# Mutations in a nanobody directed at an ANTAR domain-containing protein

Target, an ANTAR domain-containing protein from Actinomycetes (possibly a single domain of it): MGTSSELNGVLSERHVIAIAVGMLMQRCKLRRIDATRRLTQVATVSKVSMFDAASLLIDTHPRPLRPEYN

Starting nanobody (VHH): QLQLQESGPGLVKPSETLSLTCTVSGGSTSDRRYYWGWIRQPPGKGLEWIGHIYLGGRTSYNPSLENRVTISVDTSKNQFSLKLSSVTAADTAVYYCARNEFDFDRGSNSTYRGQGTLVTVSS

Structure prediction before any mutation:
């Protein structure tokens, strides 16, 4: 229960998507609009919602304790 | 080394339920990086996506099949399965199980596909 699923259940859908966009901006060195497009692209080809793609990104790519390049 | 092995009957009668299992070895159905799915190819036609299962049991199905399809996972057996109810001859196809991974760096996904199993729907 204390997982990324619980976090997603507390936060609004927009917040979860915004977090994922921010992670992509940092990971892929993208401007916000390009990171949003990237998330949309992944969601579309994978046949999942934006929210599900964002949730999976957060669940599978936790922020590292020290800075590392993508 | 990752292996995906489809198993199930090769012949199914019309109106019955097609049931297939994919056994995963060299990898884990509990690995959160991946989602697990089924694809089919009817004779002489292109590949058709059936559906997949991911993150805590959530599923996504091809809308043309969704009222007849169930995909499930049994992590204790490291298997996932397909049930397609009320089959007709149109459901005759080679069925493939697959492991899928998001590629956020390229804006795409990637697929590791099993060898496939022919299922024929016939009286």
């Amino acid at each position: 229960m204390g997982t990324s699923s619980e976090l997603n259940g507390v936060l609004s859908e927009r917040h979860v998507i915004a977090i994922a966009v921010g992670m992509l901006m940092q990971r892929c060195k993208l401007r916000r609009i390009d990171a949003t497009r990237r998330l949309t692209q992944v969601a579309t080809v994978s046949k999942v919602s934006m929210f599900d793609a964002a949730s999976l990104l957060i669940d599978t790519h936790p922020r590292p304790l020290r800075p590392e390049y993508n | 080394q990752l292996q995906l092995q489809e198993s199930g009957p090769g012949l199914v009668k019309p109106s019955e339920t097609l049931s297939l299992t994919c056994t995963v070895s060299g990898g884990s159905t509990s690995d959160r990086r991946y989602y697990w799915g089924w694809i089919r190819q009817p004779p002489g036609k292109g590949l058709e996506w059936i559906g997949h299962i991911y993150l805590g049991g959530r599923t996504s199905y091809n809308p043309s099949l969704e009222n007849r399809v169930t995909i499930s996972v049994d992590t204790s057996k490291n298997q996932f399965s397909l049930k397609l109810s009320s089959v007709t001859a149109a459901d005759t196809a080679v069925y493939y199980c697959a492991r899928n991974e998001f590629d956020f760096d390229r804006g795409s996904n990637s697929t590791y596909r099993g060898q496939g199993t022919l299922v024929t729907v016939s009286s």

The site was largely helical. It comprised a hydrophobic patch (target Leu24, Leu39, Val42, Ala53, Leu56 and Leu57), charged residues such as target Arg27, Arg38, Asp52 and Asp59, and a loop bearing target Lys47 and Val48. All structures and outcomes here were predicted by computation, and none was measured.

Each trial was compared with the parent sequence, the best design at that point. Numbering is sequential along each chain and follows no antibody scheme. Residues not marked as the target's belong to the nanobody.

## 1. Position 108

Glycine in place of Ser108 in CDR3 was predicted to favor binding and was carried forward. Both residues only grazed target Val42 and Val45. Elsewhere, Tyr35 gained packing against target Ser46, His52 hydrogen-bonded to that residue's backbone, and Leu55 met target Asp52. Removing the side chain may have let the nanobody settle more snugly.

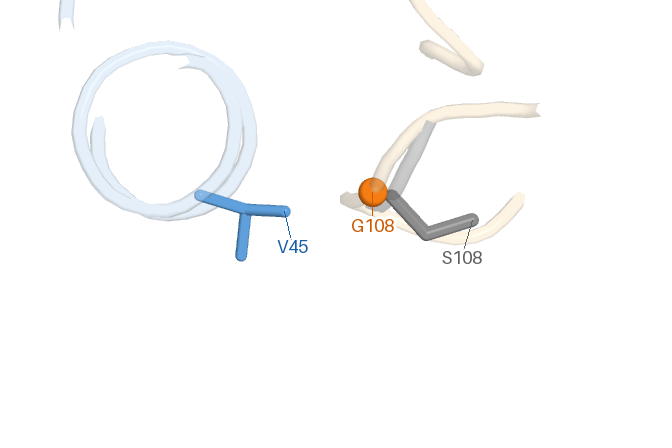
Glycine in place of Ser108 near target Val45, with the old residue gray, the new orange and the target's blue. Only one of the repeated predictions is pictured each time, with dashes for its possible hydrogen bonds; only those that persist from model to model count as bonds in the text.

## 2. Position 33

The computed outcome for serine in place of Arg33 in CDR1 was a loss. Arginine had rested against target Thr60, which the shorter serine scarcely reached, suggesting that side-chain length was useful here.

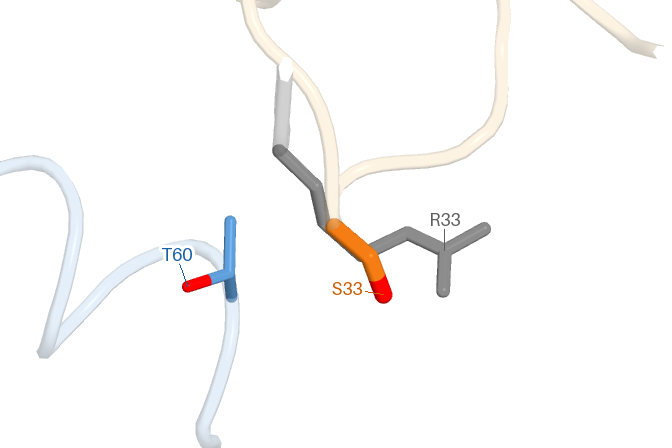
Serine in place of Arg33, with target Thr60.

## 3. Positions 104 and 107

Our calculations indicated that tyrosine in place of Phe104 and tryptophan in place of Gly107, both in CDR3, strongly disfavored complex formation. Tyrosine kept phenylalanine's contacts and added hydrogen bonds to the backbone of target Ala53 and Leu57, while tryptophan lay against target Gln41. Burying a hydroxyl or losing glycine's flexibility may have been costly, but the effects were not separated.

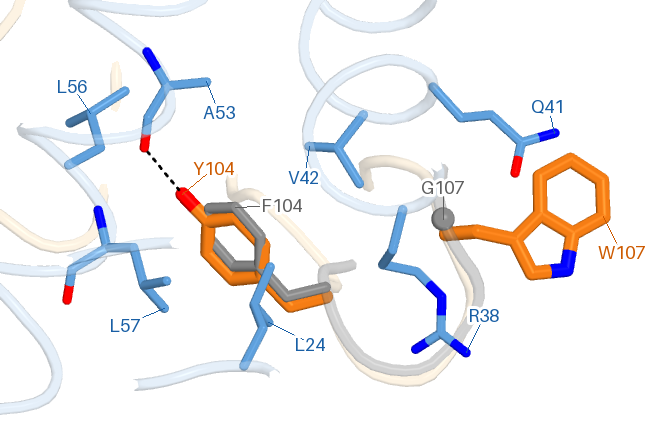
Tyrosine in place of Phe104 and tryptophan in place of Gly107, with target residues including Gln41, Ala53 and Leu57.

## 4. Position 103

With tyrosine in place of Asp103 in CDR3, binding was expected to weaken sharply. Aspartate had only brushed target Val42, yet the variant could not be placed reliably on the target, leaving no new contacts to interpret.

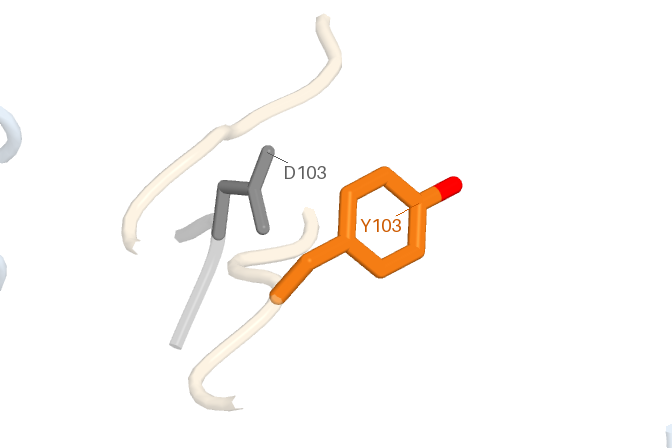
Tyrosine in place of Asp103, with no target residue close enough to draw.

## 5. Position 103

Isoleucine in place of Asp103 appeared highly unfavorable to predicted binding. It touched target Val42 as lightly as aspartate had. Asn109 gained contact with target Val45, but Arg33 and Leu55 lost theirs with target Thr60 and Asp52, respectively. Since both replacements fared badly, aspartate may have supported the shape of CDR3.

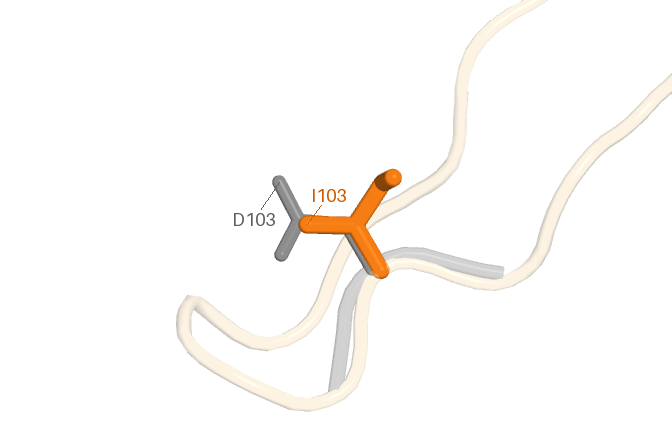
Isoleucine in place of Asp103, with no target residue close enough to draw.

## 6. Position 58

For glycine in place of Arg58 in CDR2, the modelled outcome was a loss. Arginine's salt bridge to target Asp52 disappeared, glycine made no lasting contact, and Leu55 lost its packing against target Asp52 and Leu56. The charge pair probably helped secure this loop.

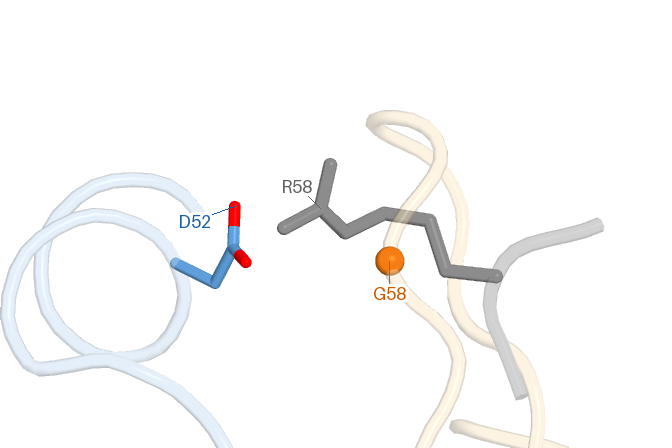
Glycine in place of Arg58, with target Asp52.

## 7. Positions 100 and 102

Our calculations indicated that isoleucine in place of Asn100, together with leucine in place of Phe102, favored complex formation. Both CDR3 mutations were carried forward. Neither residue at position 100 held a stable target contact. Leucine kept target Val42 and Leu56 but exchanged target Ser46 and Val48 for Ala53.

Meanwhile, Tyr35 shifted onto target Val48, Phe104 reached target Ala53, and Asn109 hydrogen-bonded to target Ser46. The smaller leucine may have made room for these neighbors, although this trial alone could not assign the credit.

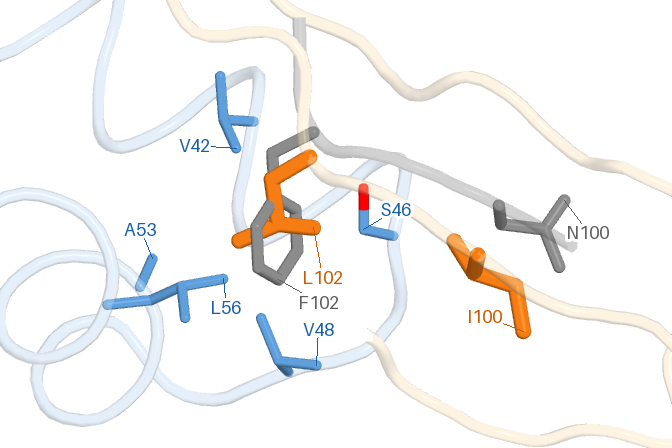
Leucine in place of Phe102 and isoleucine in place of Asn100, with target Val42, Ser46, Val48, Ala53 and Leu56.

## 8. Position 57

With aspartate in place of Gly57 in CDR2, binding was expected to strengthen, and the mutation joined the parent sequence. Neither residue engaged the target consistently. Phe104 gained packing against target Leu56, but the contacts offered no direct explanation.

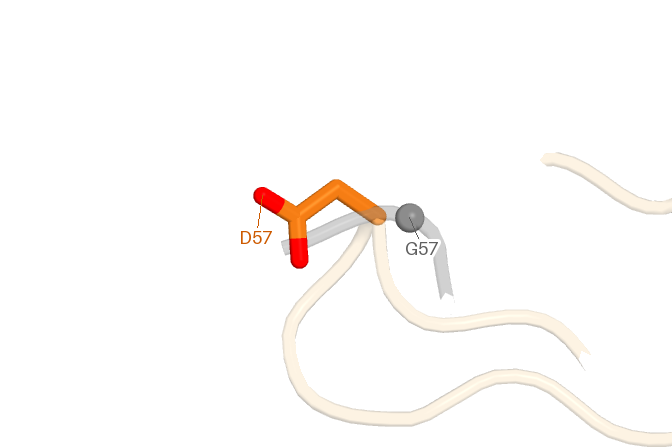
Aspartate in place of Gly57, with no target residue close enough to draw.

## 9. Positions 35 and 108

Valine in place of Tyr35 in CDR1, with tryptophan in place of Gly108, appeared unfavorable to modelled binding. Valine retained target Leu56 but lost target Val48, and tryptophan merely skimmed the surface. His52 lost its hydrogen bond to the backbone of target Lys47, although Tyr54 gained one to target Asp52. Either mutation could have been responsible.

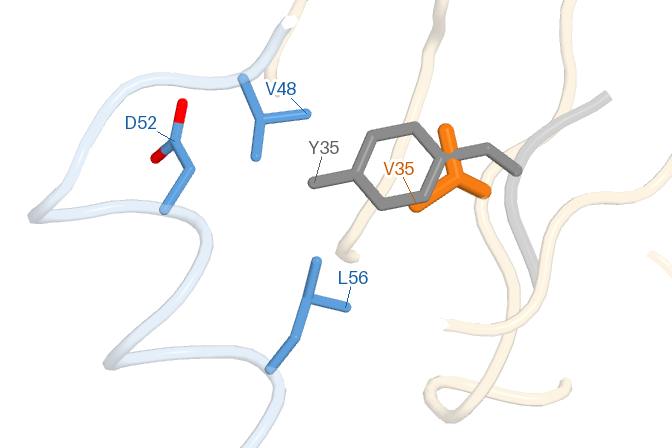
Valine in place of Tyr35, with target Val48, Asp52 and Leu56.

## 10. Position 102

The predicted outcome for phenylalanine in place of Leu102 was a large loss. The restored ring regained target Ser46 and Val48, while Tyr35 lost target Val48. This reversion isolated a preference for leucine in this parent sequence. Phenylalanine touched more of the target but plausibly crowded its neighbor.

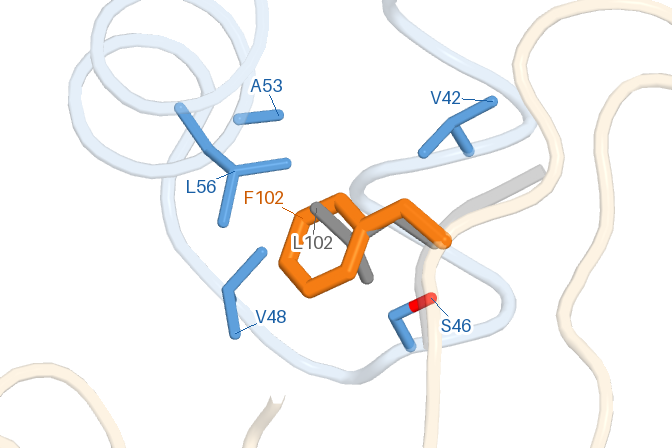
Phenylalanine in place of Leu102, with target Val42, Ser46, Val48, Ala53 and Leu56.

## 11. Positions 60 and 104

Our calculations indicated that lysine in place of Ser60 in CDR2, with aspartate in place of Phe104, strongly disfavored complex formation. No dependable binding geometry emerged. Serine had hydrogen-bonded to the backbone of target Lys47, and phenylalanine had covered the hydrophobic patch. A carboxylate would probably suit that patch poorly, though lysine may also have contributed.

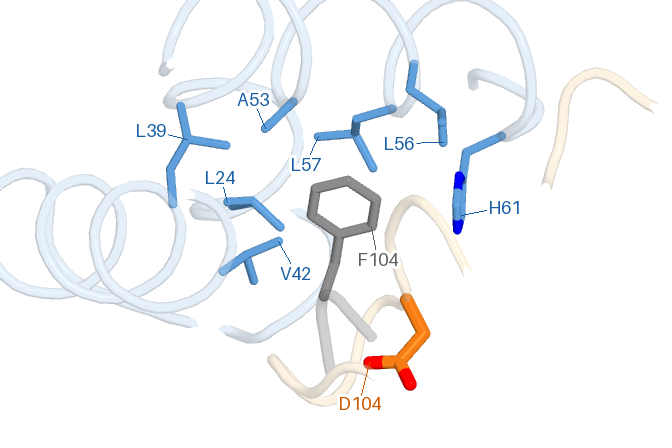
Aspartate in place of Phe104, overlaid on the parent pose, with target residues including Leu24, Val42, Leu56 and Leu57.

## 12. Positions 35 and 52

With aspartate in place of Tyr35 and isoleucine in place of His52 in CDR2, binding was expected to weaken greatly. The variant's placement was uncertain. Tyrosine had packed against target Val48 and Leu56, and histidine against target Lys47 and Val48. Aspartate lacks the nonpolar surface, and isoleucine cannot hydrogen-bond through its side chain, so either may have loosened the hold on the target loop.

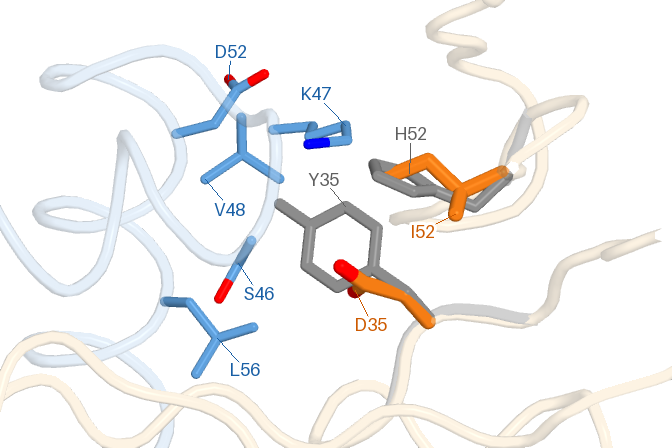
Aspartate in place of Tyr35 and isoleucine in place of His52, overlaid on the parent pose, with target residues including Lys47, Val48 and Leu56.

## 13. Position 32

Tyrosine in place of Arg32 in CDR1 appeared very unfavorable to computed binding. Arginine had lain against target Asp59 and hydrogen-bonded to its backbone, whereas tyrosine only brushed target Leu56 and Thr60. The rigid ring may have fitted this polar spot poorly.

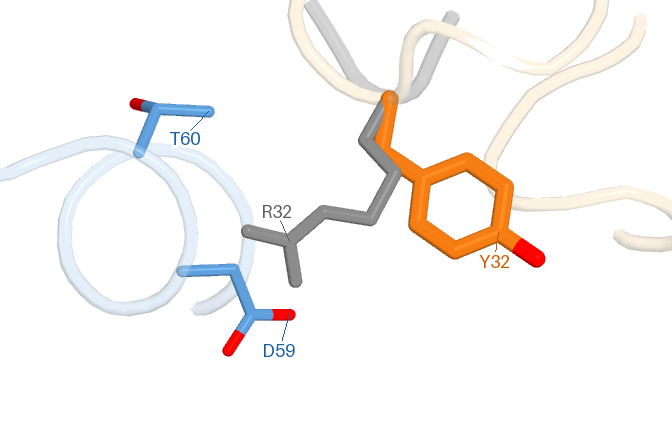
Tyrosine in place of Arg32, with target Asp59 and Thr60.

## 14. Positions 32 and 108

The modelled outcome for leucine in place of both Arg32 and Gly108 was a large loss. Both leucines made only glancing contacts, and the hydrogen bond to target Asp59 vanished. Despite new hydrogen bonds elsewhere, Arg33 lost target Thr60 and His52 lost target Lys47. Neither mutation was tested alone.

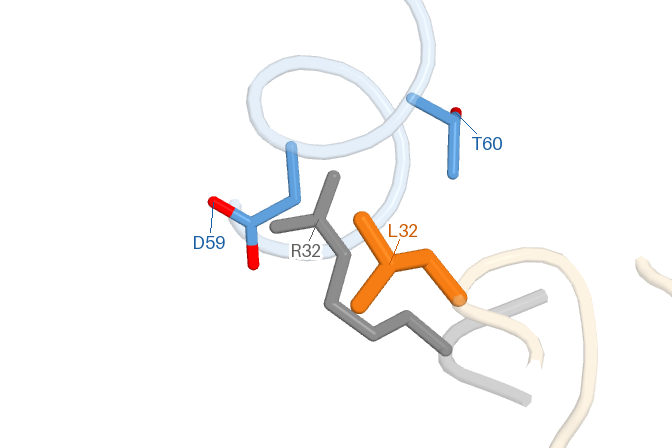
Leucine in place of Arg32, with target Asp59 and Thr60.

## 15. Positions 107 and 108

Our calculations indicated that leucine in place of Gly107, with serine in place of Gly108, strongly disfavored complex formation. Leucine packed against target Arg38, Gln41 and Val42 but lacked glycine's backbone hydrogen bond to target Gln41, and serine remained peripheral. Hydrogen bonds from Asp105 to target Arg38 and from His52 to target Lys47 also disappeared, suggesting a disturbed fit.

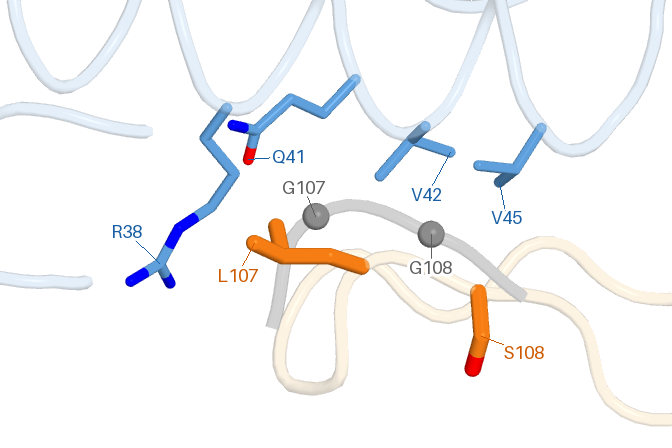
Leucine in place of Gly107 and serine in place of Gly108, with target Arg38, Gln41, Val42 and Val45.

## 16. Position 105

With threonine in place of Asp105 in CDR3, binding was expected to remain about the same, and the parent sequence was kept. The backbone hydrogen bond to target Arg38 survived. The salt bridge to target Arg27 and the bond from Gly107 to target Gln41 were lost, so both seemed dispensable.

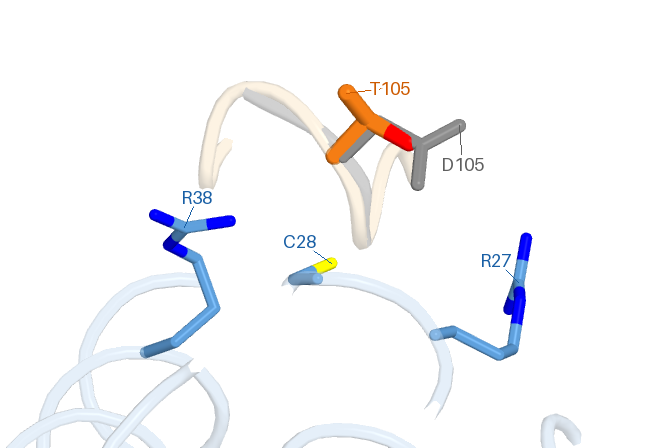
Threonine in place of Asp105, with target Arg27, Cys28 and Arg38.

## 17. Positions 52 and 109

Glutamate in place of His52, with serine in place of Asn109 in CDR3, appeared highly unfavorable to predicted binding. Glutamate gave up histidine's hydrogen bond and close packing at the target loop, and serine lost asparagine's hydrogen bond to target Ser46. Both affected the same stretch of the target, and their shares were unresolved.

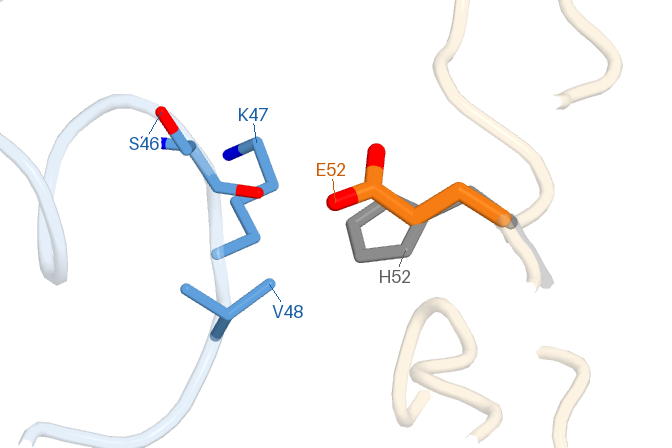
Glutamate in place of His52, with target Ser46, Lys47 and Val48.

## 18. Position 32

The computed outcome for asparagine in place of Arg32 was essentially neutral, and the parent sequence was kept. Asparagine lost the hydrogen bond and only grazed target Leu56, Asp59 and Thr60. Losing arginine's contacts therefore could not alone explain the tyrosine result, and a small polar residue may simply have been easier to accommodate.

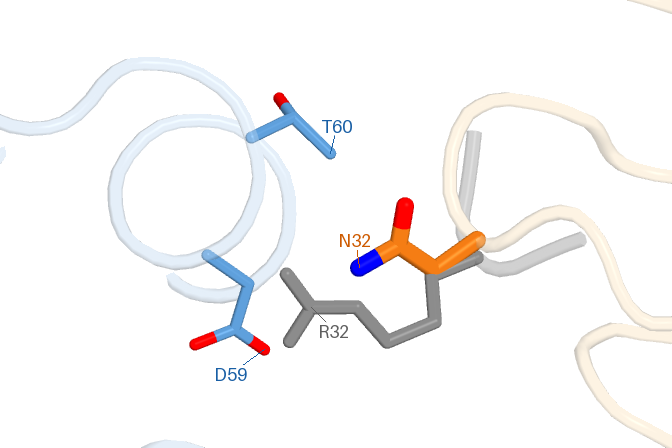
Asparagine in place of Arg32, with target Asp59 and Thr60.

## Final design and target preferences

The best design carried Asp57, Ile100, Leu102 and Gly108. It was predicted to bind far better than the starting nanobody, with a confidently modelled interface.

Final sequence: QLQLQESGPGLVKPSETLSLTCTVSGGSTSDRRYYWGWIRQPPGKGLEWIGHIYLGDRTSYNPSLENRVTISVDTSKNQFSLKLSSVTAADTAVYYCARIELDFDRGGNSTYRGQGTLVTVSS

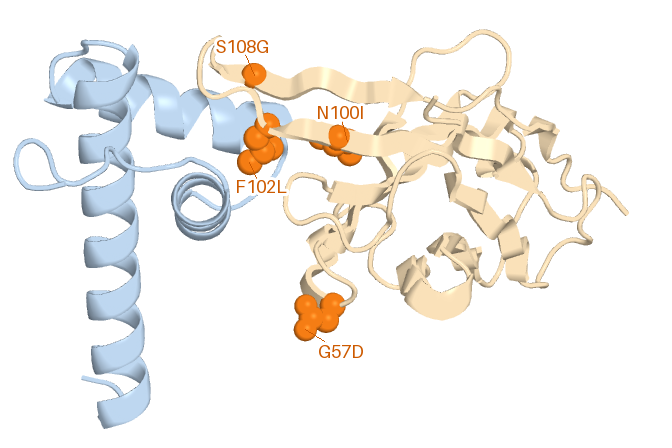
The final complex, with the target pale blue, the nanobody pale orange and the mutated side chains as orange spheres.

The predictions favored covering the target's hydrophobic patch with phenylalanine at 104 and the smaller, aliphatic leucine at 102. Around target Ser46 to Val48, the favored design combined ring packing from Tyr35, framework Trp49 and His52 with hydrogen bonds from His52, Ser60 and Asn109, although none of these was mutated alone. Arginine was preferred at 58, opposite target Asp52, and at 33, against target Thr60. Aspartates at 57 and 103 and glycine at 108 were favored despite little direct contact, while positions 32 and 105 tolerated asparagine and threonine, respectively.

The predictions disfavored aromatic rings at 32 and 102 and bulky replacements at 103. They also disfavored combinations that added polarity at 104, enlarged either glycine at 107 and 108, or removed the rings at 35 or 52, even when new contacts formed.